Side-chain chemistry in a minibinder against HicA

The target is the bacterial toxin HicA: MTEKILGQMRREPTNVRFSALLKVCTQYFGEPRRSGTSHAVFKTPWPGDPRVNIQNDNGKAKAYQVRQVLQAIEKLTESQHAR

The starting design is a 93-residue minibinder: QEEEEEIEDNIEGIRNIREDLKEQDSEEDVVSMLLLTIMLLKSKIAARELVVILRSQSKEILEELLEKIKENGLSGENQIFMISKIEEIIKQQ

In silico complex, binder last:
Amino acid sequence: MTEKILGQMRREPTNVRFSALLKVCTQYFGEPRRSGTSHAVFKTPWPGDPRVNIQNDNGKAKAYQVRQVLQAIEKLTESQHAR
Amino acid sequence: QEEEEEIEDNIEGIRNIREDLKEQDSEEDVVSMLLLTIMLLKSKIAARELVVILRSQSKEILEELLEKIKENGLSGENQIFMISKIEEIIKQQ
């Protein structure tokens, strides 16, 4: 399950594997639009077509992208609670 | 203290975004990445840093971004600030 990965993302955003971040994004946002060797782009449910972009940095995820994914997941949860 | 560290991390993230925008495959990806970044802003300091990055973007990107922000319906304080600044930058071009 992805809860262990989410915990690592919160504790050590500079030490997250790209494959792990990809798994989390796939669970929350669905299959990526393009999953090349260098990055993946995920659609979100919000109007205006904001997209989550994650990049493979020699097997690692970029810390700011890890943080953006956490914030996006938090916002998904807020939307569900507000409705 | 924890809030100050979170703000500093957001600022670092904004600065890293400038480099990664140069590496995007398309203007569509640039706009969608900027929209997500604006949507997730939590601090005015990070918002001001993002304005610096936006000043280097083309008028076409900024106009499309503004249209997408309006479609999204952003209503947060930082997001409203960004709308005002984007309009201001477009006028100067």
């Amino acid at each position: 399950m992805t809860e262990k990965i989410l915990g690592q993302m919160r504790r050590e955003p500079t030490n997250v594997r790209f494959s792990a971040l990809l798994k989390v994004c796939t669970q929350y946002f669905g299959e990526p639009r393009r999953s090349g060797t260098s990055h993946a782009v995920f659609k979100t449910p919000w109007p205006g077509d904001p997209r989550v972009n994650i990049q493979n940095d020699n097997g690692k995820a970029k810390a700011y992208q890890v943080r953006q994914v956490l914030q996006a997941i938090e916002k998904l949860t807020e939307s569900q609670h507000a409705r | 203290q924890e809030e100050e560290e979170e703000i500093e991390d957001n600022i670092e993230g904004i600065r890293n975004i400038r480099e990664d925008l140069k590496e995007q495959d398309s203007e569509e990806d640039v706009v969608s990445m900027l929209l997500l970044t604006i949507m997730l802003l939590k601090s005015k300091i990070a918002a001001r840093e993002l304005v610096v990055i936006l000043r280097s973007q083309s008028k076409e990107i900024l106009e499309e971004l503004l249209e997408k922000i309006k479609e999204n319906g952003l209503s947060g304080e930082n997001q409203i600030f960004m709308i005002s600044k984007i309009e201001e930058i477009i006028k100067q071009q």

All structures here were computed rather than measured, so every effect on binding should be read as a prediction.

Introduced into the starting design, our first incumbent, Leu40→Gln + Asn72→Ala produced a large predicted loss in binding. Leu40, on binder helix 2, had rested against the target's helical Gln68 and Gln71, while Asn72, on helix 4, had hydrogen-bonded to the backbone of the target's Pro47. The mutant could not be placed reliably. Glutamine is more costly to bury than leucine, and alanine has no side-chain hydrogen bond to offer, so either may have contributed.

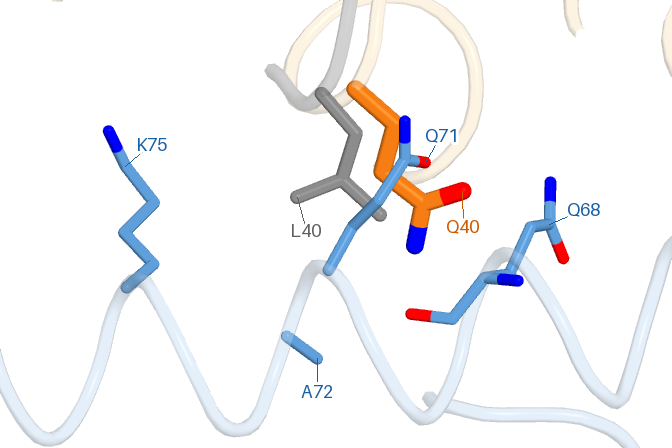
Leu40→Gln overlaid on the earlier pose near target Gln68 and Gln71, with the old side chain gray, the new one orange and target residues blue. Dashes in these pictures mark polar contacts in a single prediction; some don't hold up in repeat predictions, and the text doesn't count them.

The effect of Glu28→Ser + Asn72→Ala was a predicted reduction in binding. Glu28, on helix 2, had formed a salt bridge with target Arg51, despite lying near the like-charged Asp49. Serine made no lasting contact, and Ala72 only grazed the target's Pro47 and Gly48. Since alanine was shared with the previous mutant, the larger loss there pointed toward Gln40.

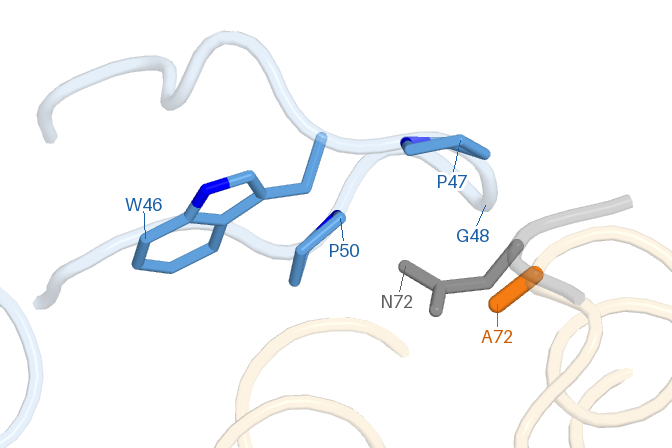
Asn72→Ala beside target Pro47 and Gly48.

With Asn16→Trp + Asp25→Tyr engineered in, the binder was predicted to be a much looser partner. Trp16, on helix 1, kept asparagine's contact with target Tyr64 and added Lys62, while the loop residue Tyr25 reached target Arg34. New hydrogen bonds formed elsewhere, but binder Asp20 lost its salt bridge to Lys62 and its packing on Tyr64. The bulky indole may have displaced a more valuable interaction.

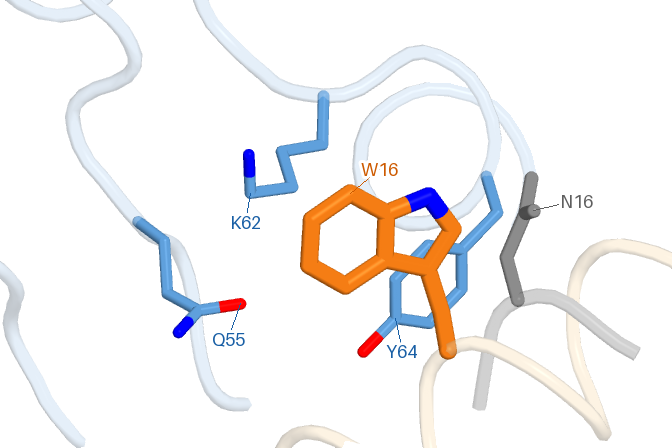
Asn16→Trp with target Gln55, Lys62 and Tyr64.

Once the binder acquired Glu28→Asp + Leu36→Glu, the complex was expected to be far less stable, and its geometry became uncertain. Leu36, on helix 2, had covered target Pro50 and Val52, nonpolar residues that cannot compensate a carboxylate for losing its water. Aspartate also shortened the reach from position 28 to target Arg51.

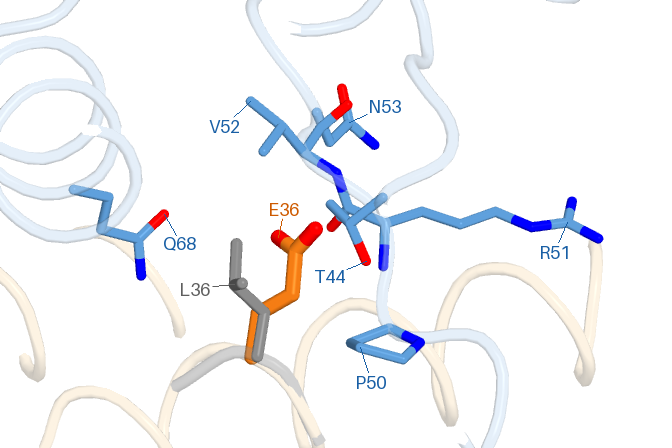
Leu36→Glu superimposed on the earlier pose near target Pro50 and Val52.

With Asp29→His + Asn72→Arg, computed binding came out much weaker than for the incumbent. No dependable pose emerged. Asp29, on helix 2, had paired with target Arg33, a role that mostly neutral histidine fills poorly, and arginine was perhaps too long to reproduce Asn72's bond to the target backbone.

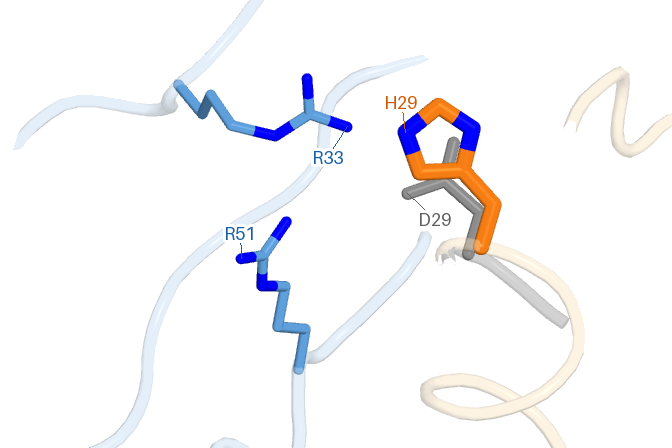
Asp29→His set into the earlier pose beside target Arg33 and Arg51.

What Ser32→Lys + Asn72→Phe produced was far weaker predicted binding, again without a trustworthy arrangement. Ser32, on helix 2, had lain against target Arg51, so lysine plausibly brought both crowding and repulsion. Phenylalanine could not supply the hydrogen bond to target Pro47.

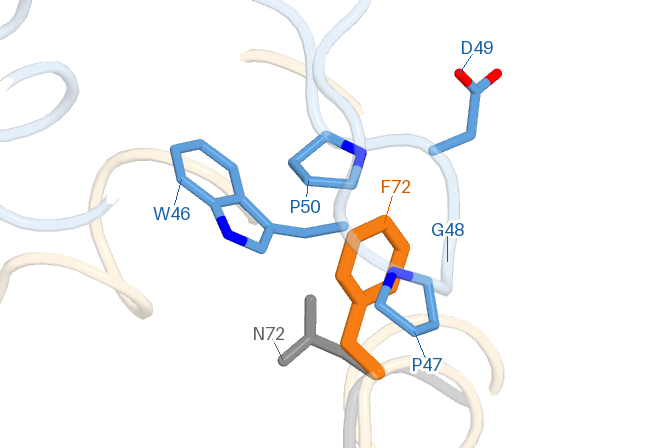
Asn72→Phe overlaid on the earlier pose at the target loop from Trp46 to Pro50.

Introducing Asn16→Glu + Ile17→Phe gave a predicted gain in binding. Both helix 1 positions still touched target Tyr64, and binder Leu40 picked up a contact with target Ala72. Phenylalanine may have offered the tyrosine a better, aromatic surface, and glutamate may have suited the nearby target Lys62, though their shares could not be separated. This mutant became the incumbent, and both substitutions were carried forward.

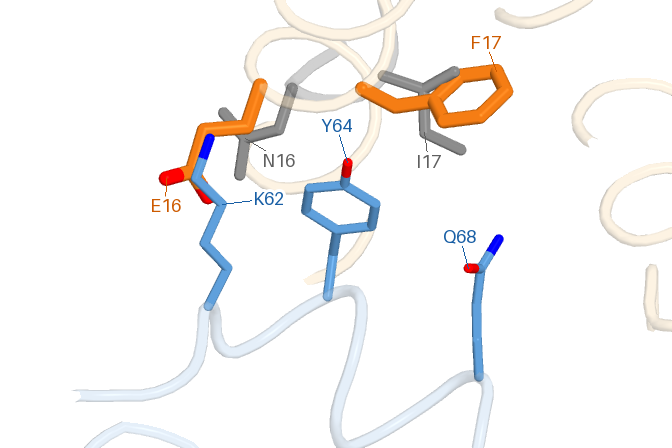
Asn16→Glu + Ile17→Phe with target Lys62, Tyr64 and Gln68.

Relative to the new incumbent, Leu36→Val + Glu71→Trp reduced modeled binding. The shorter valine kept target Pro50 but exchanged Val52 for Arg51. Trp71, on helix 4, settled against target Gly48, which glutamate had only brushed. Binder Met39 gained a contact with Pro50, but binder Lys42 lost its salt bridge to target Glu74. Hydrophobicity alone seemed insufficient at position 36; leucine's reach probably mattered too.

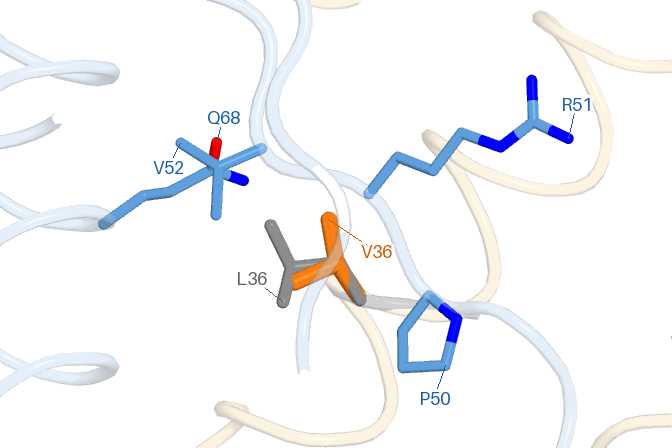
Leu36→Val among target Pro50, Arg51 and Val52.

Carrying Glu16→Tyr + Leu40→Gln, the binder was expected to hold the target far more loosely, and no pose was convincing. Glutamine again replaced the leucine seated on target Gln68, Gln71 and now Ala72, while tyrosine put another large ring beside target Tyr64. Both choices echoed earlier large losses, so neither could take the blame alone.

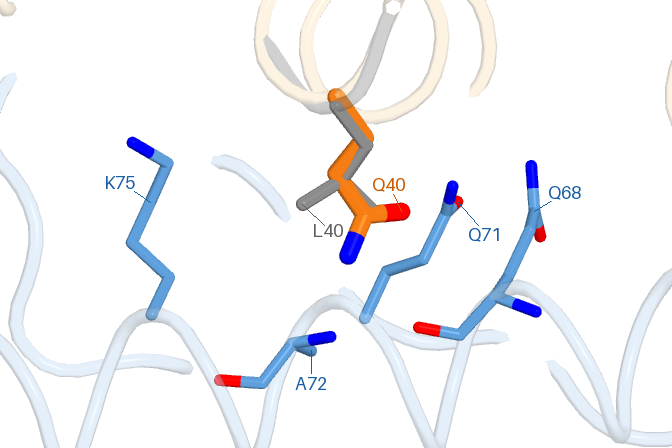
Leu40→Gln placed on the earlier pose near target Gln68, Gln71 and Ala72.

After Thr37→Ala + Gln92→Glu, the modeled complex was about as stable as before. Alanine gave up the hydrogen bond from helix 2 to target Gln68, and position 92, on helix 5, had no steady contact in either form. That bond apparently added little, perhaps because water could replace it. The incumbent was retained.

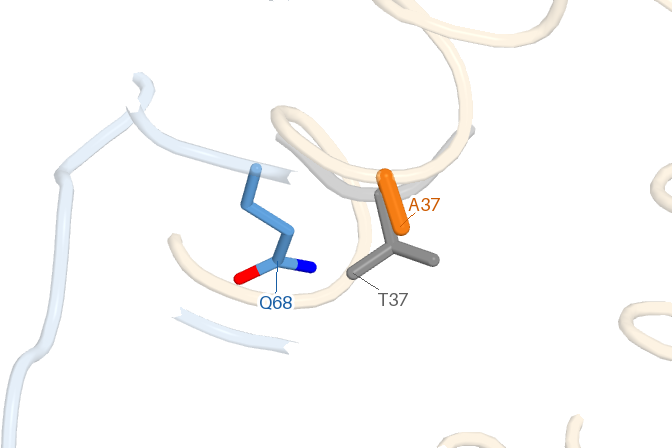
Thr37→Ala beside target Gln68.

With Asp20→Asn + Leu40→Arg, predicted binding came out far below the incumbent's, and the binder's position was left in doubt. Asp20, on helix 1, had hydrogen-bonded to target Tyr64 and paired with Lys62; an amide could preserve the hydrogen bond but not the salt bridge. Arginine put a long, charged side chain where leucine had fitted against the target helix.

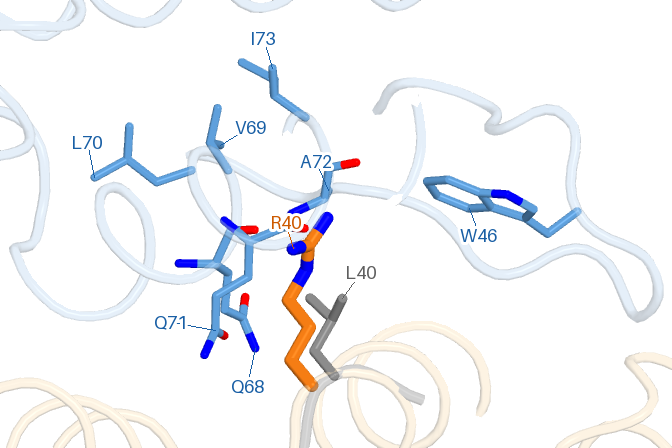
Leu40→Arg superimposed on the earlier pose near target Trp46, Gln68, Gln71 and Ala72.

The pair Phe17→Lys + Ser32→Glu brought much weaker computed binding and no credible placement. Lysine removed the hydrophobic partner of target Tyr64. Glutamate might seem a match for target Arg51, but it was larger than serine and would have joined the binder's acidic Glu28 and Asp29, near target Asp49.

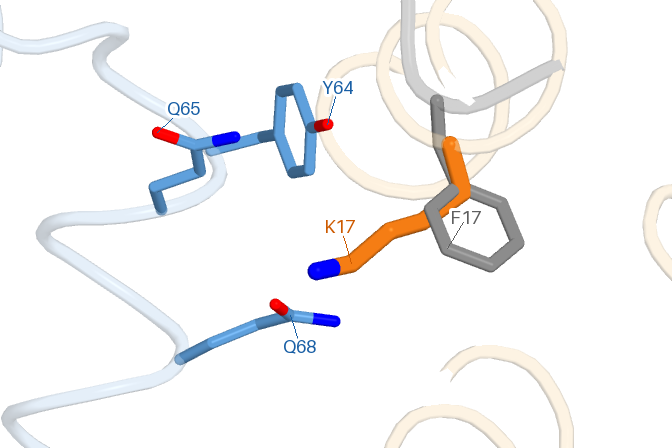
Phe17→Lys set into the earlier pose beside target Tyr64, Gln65 and Gln68.

Introduced into the incumbent, Asn10→Gln + Leu35→Glu caused a large predicted loss, with the complex poorly defined. Asn10, on helix 1, had made no persistent contact, whereas Leu35, on helix 2, had lain over target Gly48 and Pro50. Glutamate was thus the likelier cause, placing charge on a nonpolar patch next to target Asp49.

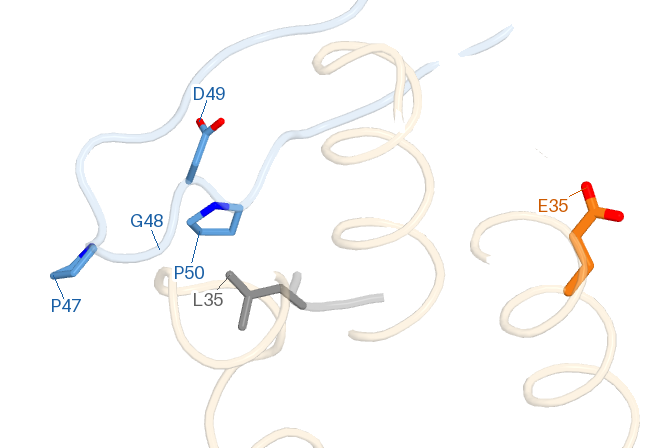
Leu35→Glu overlaid on the earlier pose at target Gly48, Asp49 and Pro50.

Modeled engagement of the target was reduced by Asp29→Ser + Ser32→Ala. In this incumbent, Asp29 formed its salt bridge with target Arg51, which Ser29 scarcely reached. Ala32 still rested on that arginine, and binder Met39 exchanged target Lys75 for Pro50. The missing charge pair offered the simplest explanation.

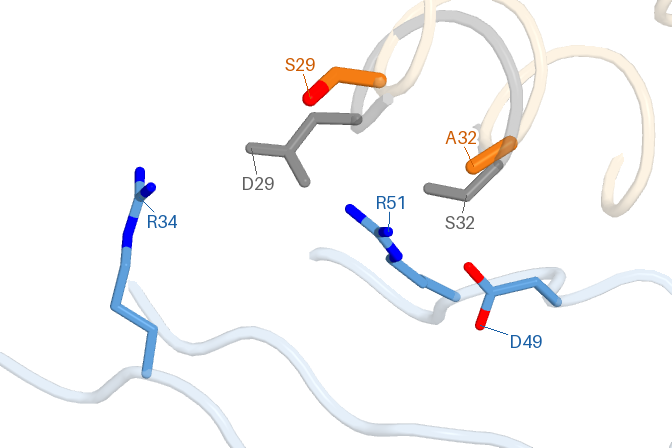
Asp29→Ser + Ser32→Ala with target Arg34, Asp49 and Arg51.

Given Asp20→Val + Glu28→Asp, the binder was predicted to be a looser partner. Valine touched target Gln55 but abandoned Lys62 and Tyr64, while Asp28 fell short of a salt bridge with target Arg51. A new contact between binder Leu36 and target Gln68 evidently did not compensate. Position 28 seemed to need glutamate's length as well as its charge.

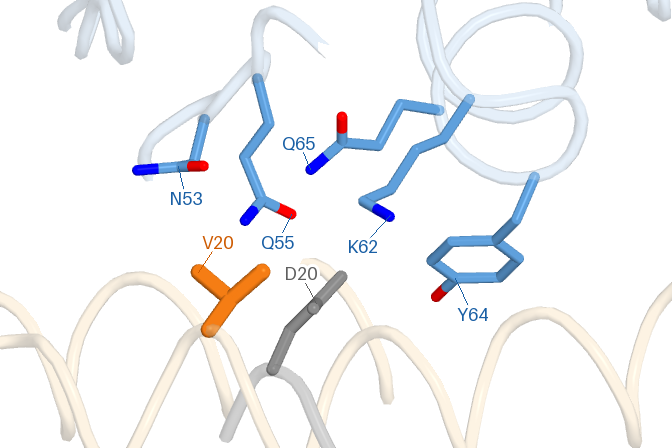
Asp20→Val near target Gln55, Lys62 and Tyr64.

When the binder acquired Asp9→Ile + Leu74→Glu, the computed complex became more stable. Ile9, on helix 1, surrendered a salt bridge to target Arg67 and made no steady contact in return. Binder Glu74, in a loop that had not engaged the target there, formed a salt bridge with target Lys75. Binder Leu40 also gained a backbone hydrogen bond to target Gln71, and binder Glu71 closed on target Gly48. The new charge pair was a plausible source of the gain, although it was not tested alone. Both substitutions passed into the new incumbent.

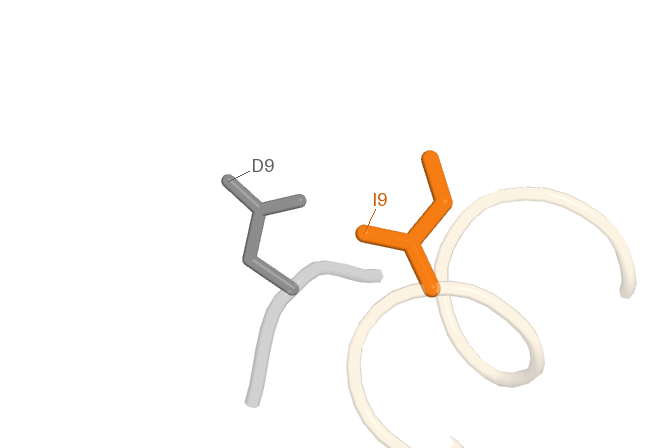
Asp9→Ile, with the old binder laid onto the new pose and no target residue near enough to draw.

With Lys42→Arg + Glu71→Ile, predicted binding came out about equal to the incumbent's. Arginine preserved the salt bridge from the binder's loop to target Glu74, suggesting that either cation would serve. Isoleucine added target Pro47 to the Gly48 contact without evident benefit, and neither substitution was kept.

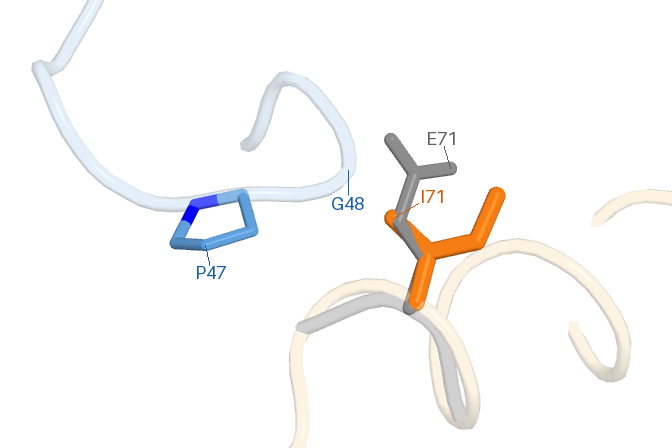
Glu71→Ile beside target Pro47 and Gly48.

What Leu36→Glu + Glu71→Met produced was far weaker predicted binding, with no reliable pose. Methionine replaced the glutamate on target Gly48, where a hydrophobic residue had just seemed tolerable. Suspicion therefore fell on the carboxylate facing target Pro50 and Val52, which had accompanied a large loss before.

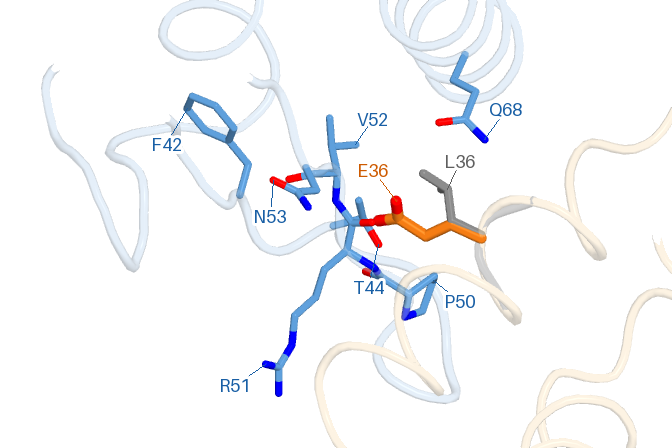
Leu36→Glu placed on the earlier pose near target Pro50, Val52 and Asn53.

The best design overall carried Asp9→Ile + Asn16→Glu + Ile17→Phe + Leu74→Glu. It had a confidently modeled interface and was predicted to bind far better than the starting design.

Its sequence was: QEEEEEIEINIEGIREFREDLKEQDSEEDVVSMLLLTIMLLKSKIAARELVVILRSQSKEILEELLEKIKENGESGENQIFMISKIEEIIKQQ

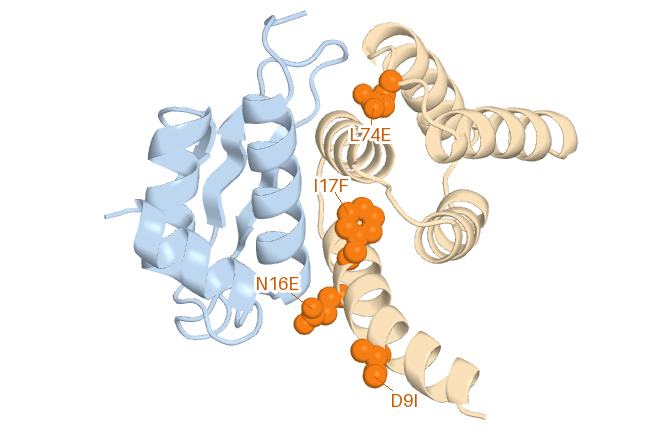
The final complex, with the target pale blue, the binder pale orange and the side chains that differ from the start as orange spheres.

Bearing in mind that substitutions always came in pairs, the predictions favored a hydrophobic center on binder helix 2: Leu35 and Leu36 over the target's Gly48, Pro50 and Val52, and Leu40 against its Gln68, Gln71 and Ala72. Met39, never varied, lay on target Trp46 and Lys75. On helix 1, they favored Phe17 with Glu16 against target Tyr64, and on helix 4, Asn72 bonded to the backbone of target Pro47.

Around this center, the models preferred complementary charges: binder Asp20 for target Lys62, binder Glu28 and Asp29 for target Arg51, binder Glu74 for target Lys75, and lysine or arginine at binder position 42 for target Glu74. The hydrogen bond from Thr37 and the salt bridge from Asp9 appeared dispensable. The predictions argued against polar or charged replacements for the three leucines, shortening Leu36 or Glu28, neutralizing Asp20 or Asp29, replacing Asn72, large rings at position 16, lysine at 17, and long, charged side chains at 32.